Shaping a nanobody against an RloB domain protein

The target is an RloB domain-containing protein from Actinomycetes, possibly just one domain of it.

Target sequence: MPTSRRLPKPLKRSVAQRPELRTIVVFTEGRNSEPDYVNGVKRLPEVRGNVSLRVEIHPEHGVPLTLVQMAIERNRDPEVDECWCIFDVEWPQHHPKLTEAVSLAQEYGIRLAVSNPCFELWLILHHQDHHKFGHTAAVESLSRRLDGRPGKSVDAAKYLPLRKDAVRRAQLLAKRHEREGTPFPNDNPSSGMYLFLQSLEGES

The binder is a nanobody of 113 residues, with this starting sequence: DVQLQASGGGSVQAGGSLRLSCVASQNILNFYSMGWYRQVPGSQRERVALIKALFTHYAGSVEGRFTISRDNAKNSIYLQMNNLKPEDSAVYYCRARTVGSYWGQGTQVTVSS

Structure prediction before any mutation:
Amino acid sequence: MPTSRRLPKPLKRSVAQRPELRTIVVFTEGRNSEPDYVNGVKRLPEVRGNVSLRVEIHPEHGVPLTLVQMAIERNRDPEVDECWCIFDVEWPQHHPKLTEAVSLAQEYGIRLAVSNPCFELWLILHHQDHHKFGHTAAVESLSRRLDGRPGKSVDAAKYLPLRKDAVRRAQLLAKRHEREGTPFPNDNPSSGMYLFLQSLEGES
Amino acid sequence: DVQLQASGGGSVQAGGSLRLSCVASQNILNFYSMGWYRQVPGSQRERVALIKALFTHYAGSVEGRFTISRDNAKNSIYLQMNNLKPEDSAVYYCRARTVGSYWGQGTQVTVSS
């Protein structure tokens, strides 16, 4: 049997591709849910082997344009491979300057994980489908009810085993909005967090 | 997979110029960054120049002499090397960064005194 294969021909990946991990910096406006979740993602074996992830939390400057501007400045560092911003659209009042933030991010190569109306929509998708247009407050309330949490802290360990379901559900929402012609920022409900996870975990 | 083909190396007298080219097999607008690295035998590869989004970055030893540029229509990056010095002699590699990291074959640059 295969007992003598001491040094098989190296896989292309193991020999050619990995002298160093990708360095990714993530900017978020949230104090609890987003960083709790992202720090849990950072600890996943599938992520630790691929990336060095650094989380920057800026709740006092938590408008999307300000986060993007901070990410642009960080992206100047040649040791940083990717910068991501995580922010919400909100409803019934959108965050200010959303369109400006998105345009600037595109221009400067900043990656975005936007949740509409809010990050809790992403959390809900771990547990169930959610297709209904929603107000921020209602989505936040449903999310807390589904996982039973008393405060704002999120137990990432309870969510992360379900993340593939969340990715699938978020992708289905994105496809529905595309089909129905509901572009950003009118694409409630949706979450781009699946793009972030795919970048951290995936090999193309 | 991304494949990268580097070319344009050669021998030149000190003070001369060379232009390196790197052609990618995919649309380079989808890459996070591209760059040029160099290596002499027995040393680690060092980053010479990087282009990402609207930013460029250069190693201090080449700043002002080397220029990285990009032609999106040709899926290529270039390294214009002016006022070459013997210490610039190395094998030069191009690199593309996506989810993974992809390297071209090296191209030798030799600068004579």

Numbering runs sequentially along each chain, without an antibody scheme. The target's site centres on an acidic loop, D77 to D81, flanked by helix residues I72, N75, R76, E107 and Y108, strand residues R22, E82 and R111, and loop residues E20 and L21.

Every structure and outcome here is a computed prediction, not an assay result. Each step changes the nanobody and is compared with the reference, the best design so far.

Q: In CDR1, Y32 rests against target E82 and R111 and hydrogen bonds to R111. Would Y32S be a gain or a loss for predicted binding?

A: A gain, so Y32S joins the reference. Serine keeps only the E82 contact, and the nanobody shifts. Removing the bulky ring may let it settle more comfortably.

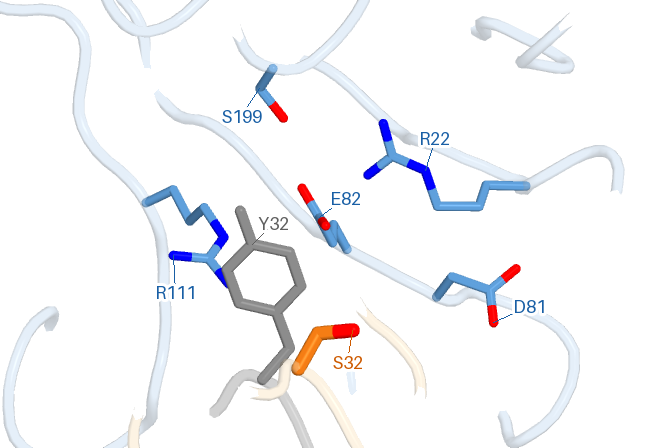
Y32S near target E82 and R111, with the old side chain gray, the new one orange and target residues blue. The close-ups each come from a single predicted structure, whose polar contacts are dashed; some don't hold up in repeat predictions, and the text doesn't count them.

Q: In CDR3, R97 forms a salt bridge with target D81, bonds to the L21 backbone and lies against R22. Is R97D a predicted improvement over the reference?

A: No, it is far worse. The pose moves, and aspartate sits close to D81, where the like charges probably repel.

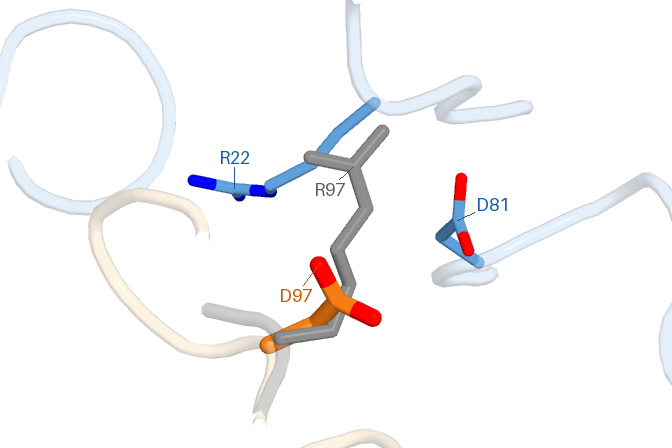
R97D near target R22 and D81, with the old binder laid onto the new pose.

Q: Does R97Q, at that same D81-facing position, improve or worsen predicted binding?

A: Neither, and arginine stays. Glutamine retains just the R22 contact, the pose shifts, and binder S32 leaves target E82. Avoiding negative charge here seems to matter more than keeping the salt bridge.

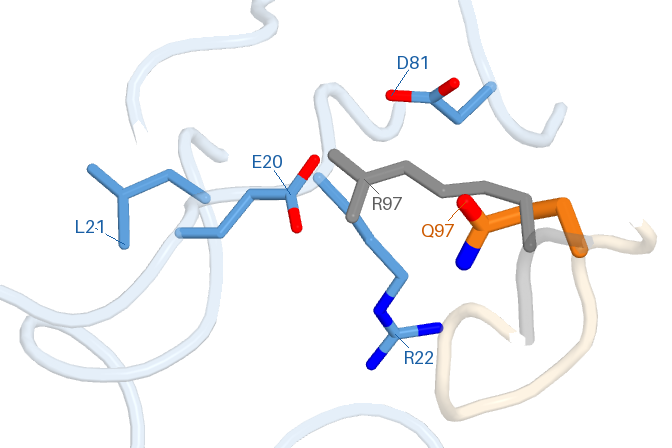
R97Q beside target E20, L21, R22 and D81.

Q: F55 in CDR2 lies against target I72, N75, R76 and Y108, while the backbone of T98 in CDR3 bonds to target R22. How is F55E with T98M predicted to fare?

A: Far worse. No reliable bound arrangement emerges, so there are no contacts to explain the loss, and neither change can be singled out.

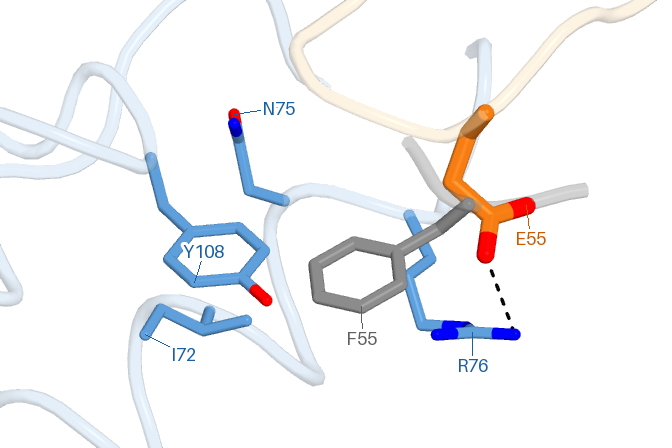
F55E with target I72, N75, R76 and Y108.

Q: N30 in CDR1 has no stable contact, while K52 in CDR2 bonds to the backbone of target N75, D77 and V80. Would N30E with K52Y be a predicted gain or loss?

A: A large loss, again with no dependable placement. Tyrosine cannot reproduce the way lysine's amino group gathers backbone carbonyls, a plausible cause, though N30E may contribute.

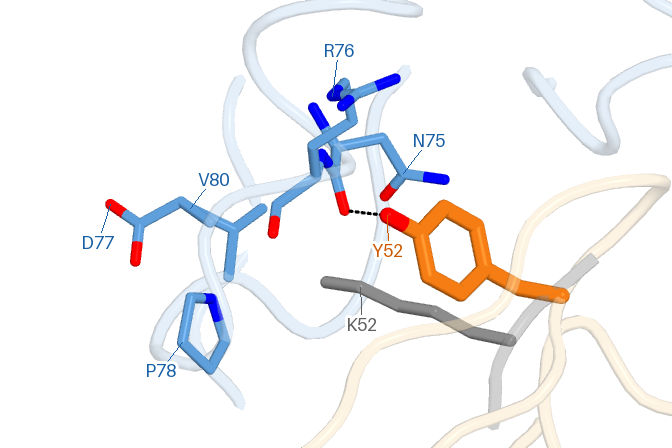
K52Y beside target N75, D77 and V80.

Q: S33 in CDR1 makes no lasting contact, and F55 still covers the target patch around I72 and Y108. Is S33K with F55Q a predicted improvement?

A: Yes, and both are carried forward. K33 forms a salt bridge with target D81 and bonds to the P78 backbone. Q55 bonds to target N75 and the I72 backbone while staying against Y108. The pose shifts, and binder S32 trades target E82 for the D81 backbone. Both new side chains appear to suit this polar surface, but their shares of the gain are unknown.

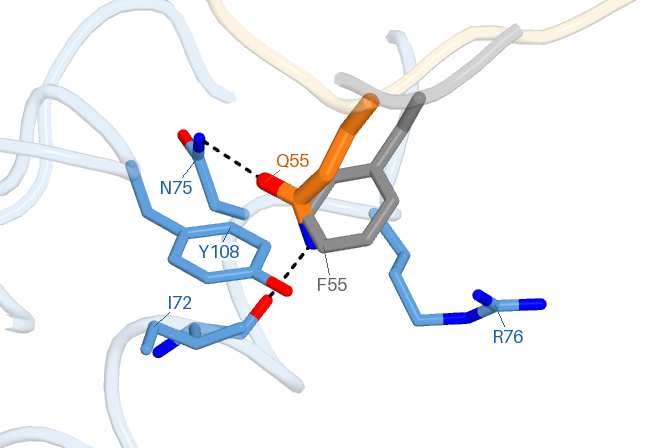
F55Q among target I72, N75, R76 and Y108.

Q: With S32 now bonded to the backbone of target D81, does the reversal S32Y improve or worsen predicted binding?

A: It worsens it. Tyrosine meets target R22 and E82 and hydrogen bonds to E82, yet falls behind serine again. Extra contacts apparently do not make up for its bulk.

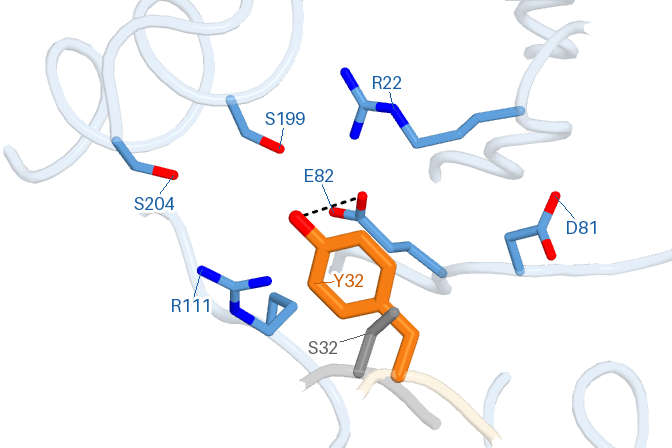
S32Y near target R22, D81, E82 and R111.

Q: A53 in CDR2 sits against target Y108. How does A53V compare with the reference in predicted binding?

A: About equally, so alanine stays. Valine touches the same ring, and its added carbons seem to find nothing more to grip.

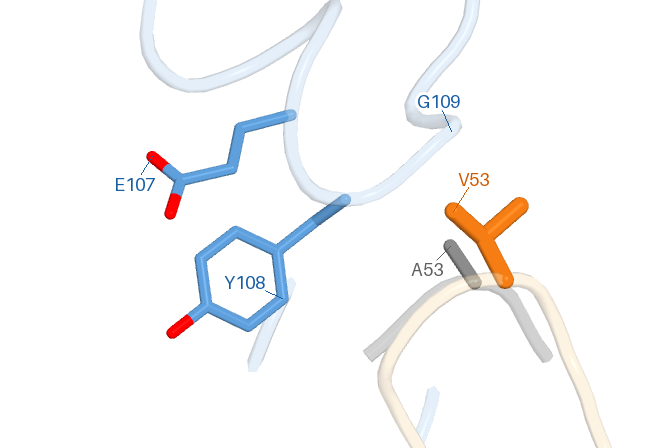
A53V beside target E107, Y108 and G109.

Q: In CDR3, T98 now only grazes target R22, and V99 grazes R22 and G202. Would T98S with V99P be a predicted gain or loss?

A: A gain, and both enter the reference. S98 hydrogen bonds to target R22 and E82, while P99 just brushes E82. Binder S32 switches from the target's D81 backbone to R111. Serine's hydroxyl can both donate and accept hydrogen bonds, suiting this mixed-charge spot, and proline may steady the loop. Either could drive the gain.

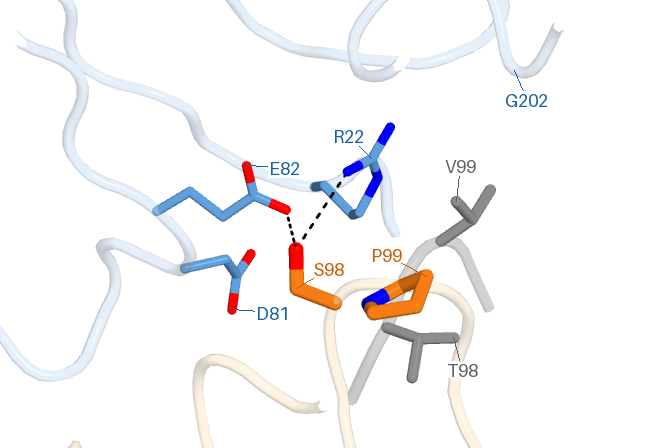
T98S and V99P near target R22, D81, E82 and G202.

Q: Q55 bonds to target N75 and the I72 backbone, and touches Y108. Is Q55Y a predicted improvement?

A: No, it is a step backward. Tyrosine instead leans on target R76 and bonds to its backbone, and binder S32 loses target R111. The ring probably fits less well than glutamine's flexible amide.

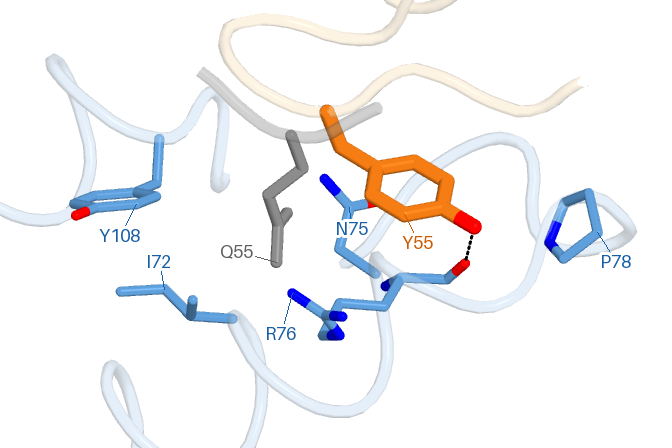
Q55Y among target I72, N75, R76 and Y108.

Q: N30 lightly touches target R111, and S98 bonds to target R22 and E82. Does N30S with S98A improve or worsen predicted binding?

A: It worsens it. S30 remains marginal, A98 holds no stable contact, and binder S32 again loses target R111. The missing hydroxyl at 98 is the likelier cause, though it is not tested alone.

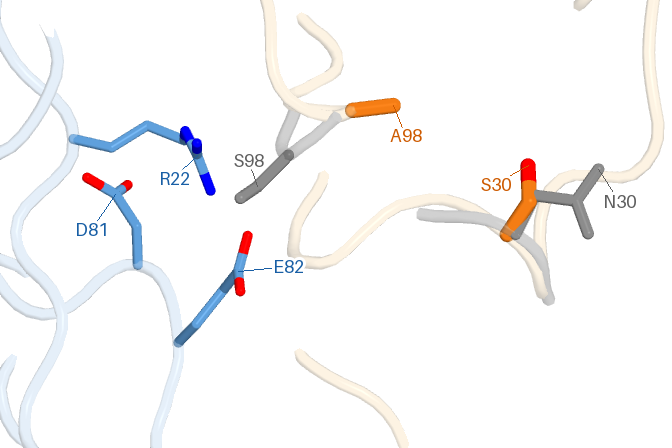
S98A and N30S, with target R22, D81 and E82.

Q: S32 hydrogen bonds to target R111, and A53 rests on target Y108. How is S32M with A53G predicted to fare?

A: Worse. Methionine lies against E82 and R111 without the hydrogen bond, and glycine only skims E107, Y108 and G109. Added bulk at 32, the lost methyl at 53, or both could be responsible.

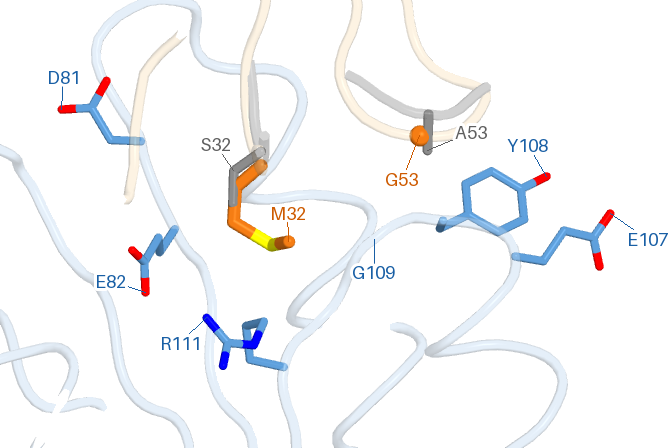
S32M and A53G, with target E82, R111 and Y108.

Q: N30 still brushes target R111, and S98 links target R22 and E82. Would N30D with S98V be a predicted gain or loss?

A: A loss. D30 has no lasting contact, V98 scarcely reaches R22, and the pose moves, separating binder S32 from target R111. Valine's side chain cannot hydrogen bond, which may explain the result.

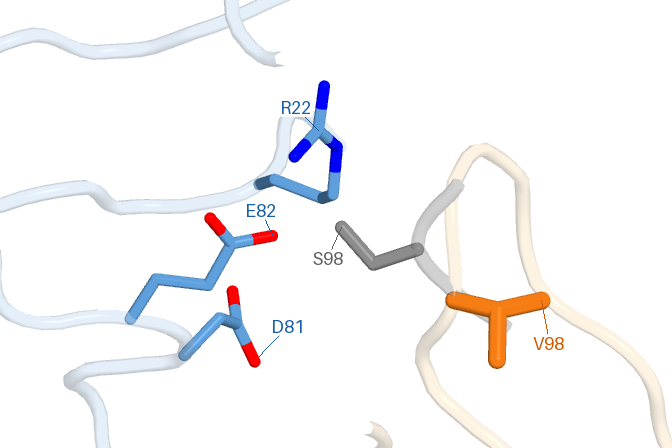
S98V beside target R22, D81 and E82.

Q: Is N30D alone, at that light contact with target R111, a predicted improvement?

A: No, it is on par, and asparagine stays. Aspartate is just as peripheral. This points to S98V as the source of the previous loss.

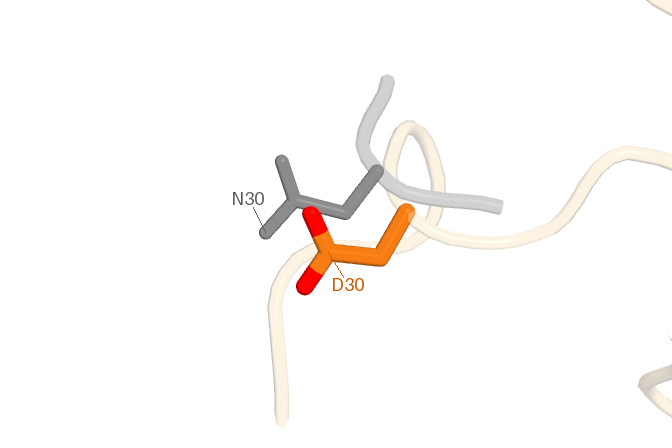
N30D, with no target residue close enough to be drawn.

Q: K33 pairs with target D81 and bonds to the P78 backbone, while R95 in CDR3 forms a salt bridge with target E20. Does K33W with R95N improve or worsen predicted binding?

A: It worsens it greatly. In a shifted pose, tryptophan lies along target R76 to P78 and bonds to the D77 and V80 backbone, while N95 finds no steady partner. Losing both salt bridges probably outweighs the new packing, though the changes are not separated.

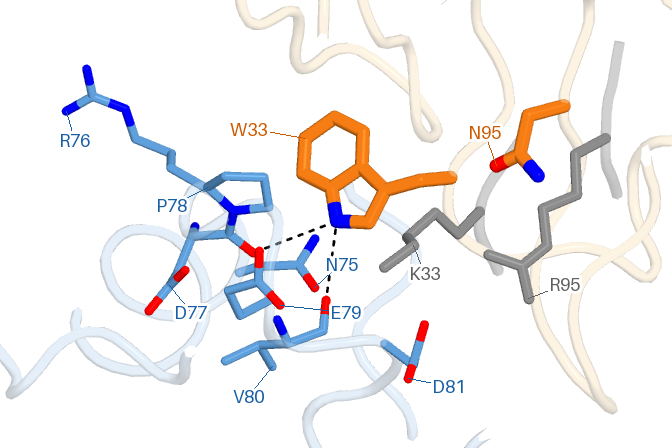
K33W and R95N, with the target stretch from N75 to D81.

Q: K52 bonds to the backbone of target N75, D77 and V80, and L54 in CDR2 rests on target E107 and Y108. How is K52M with L54I predicted to fare?

A: Far worse. I54 keeps leucine's partners, but M52 merely touches N75. The pose shifts, and binder K33 abandons target D81 for the D77 and V80 backbone. That suggests these carbonyls need an amino group, making K52M the main suspect.

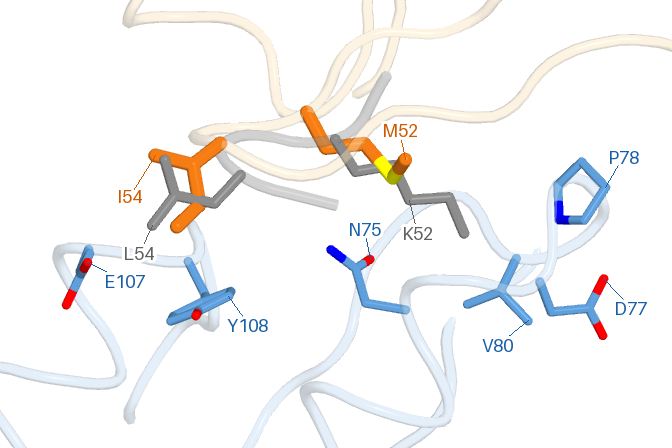
K52M and L54I, with target N75, D77, V80, E107 and Y108.

Q: Q55 still hydrogen bonds to target N75 and the I72 backbone. Would Q55M be a predicted gain or loss?

A: A loss. Methionine fits against target N75, R76 and Y108 but makes neither bond. Since it is similar in size, glutamine's advantage probably lies in its amide.

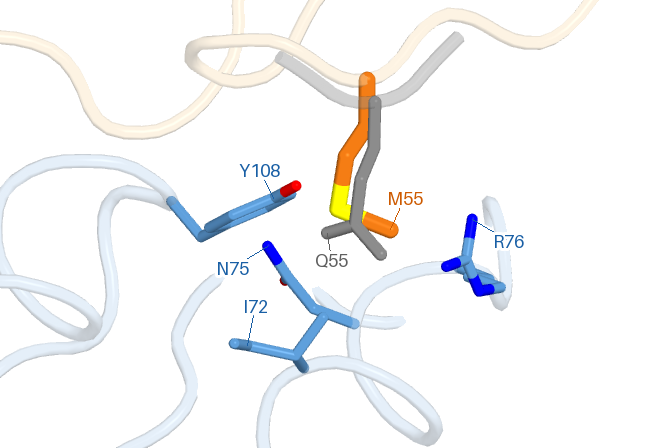
Q55M among target I72, N75, R76 and Y108.

Q: R95 pairs with target E20, and R97 pairs with target D81 while contacting E20, L21 and R22. Is R95P with R97Y a predicted improvement?

A: No, it is far worse. P95 has no stable contact, and Y97 bonds to the L21 and R22 backbone without replacing the salt bridge. The pose shifts, and binder S98 loses its bond to target R22. Since glutamine was tolerated at 97 earlier, the change at 95 may matter more, through lost charge or a distorted backbone.

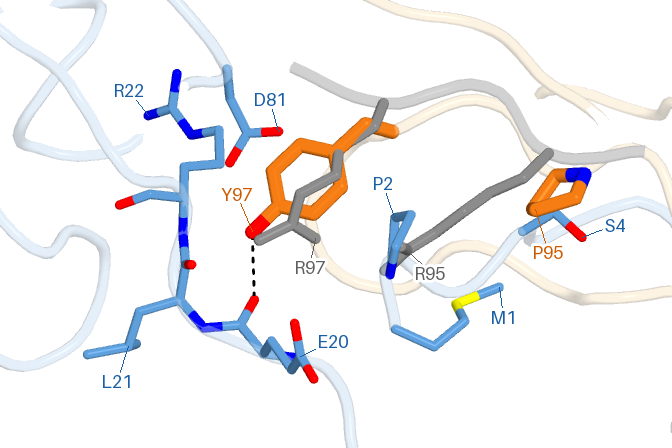
R97Y and R95P near target E20, L21, R22 and D81, with the old binder laid onto the new pose.

The best design overall carries Y32S, S33K, F55Q, T98S and V99P. It is predicted to bind far better than the starting nanobody, with a confidently modelled interface.

Final sequence: DVQLQASGGGSVQAGGSLRLSCVASQNILNFSKMGWYRQVPGSQRERVALIKALQTHYAGSVEGRFTISRDNAKNSIYLQMNNLKPEDSAVYYCRARSPGSYWGQGTQVTVSS

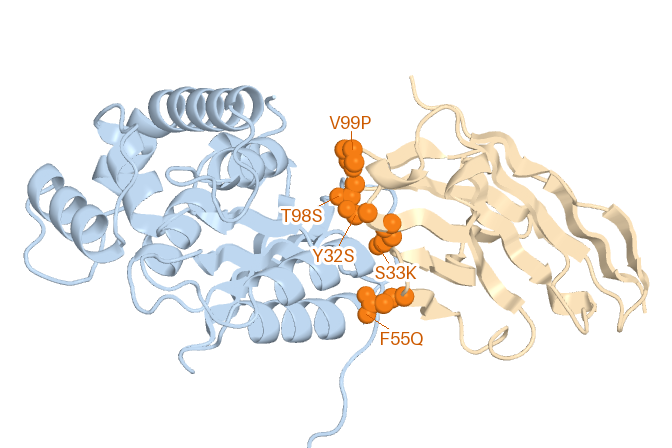
The final complex, with the target pale blue, the binder pale orange and side chains that differ from the start as orange spheres.

The predictions favor a binder that brings positive charge to this target's acidic residues and exposed backbone. Binder K52 serves the backbone of target N75, D77 and V80, K33 and R97 meet D81, and R95 meets E20. Evidence for lysine at 33 and 52 and arginine at 95 comes only from paired changes, and 97 also accepts glutamine. Binder R47 pairs with target E79, and L50 and H57 rest on P78, but these go untested.

Around that core, the predictions favor well-placed polar groups: serine at 32 for target R111, serine at 98 for R22 and E82, alongside P99, and glutamine at 55 for I72 and N75. Modest nonpolar side chains at 53 and 54 cover target Y108, and position 30 tolerates asparagine or aspartate. They argue against negative charge at 97, bulk at 32, tyrosine or methionine at 55, nonpolar residues at 98, and giving up the lysine at 52.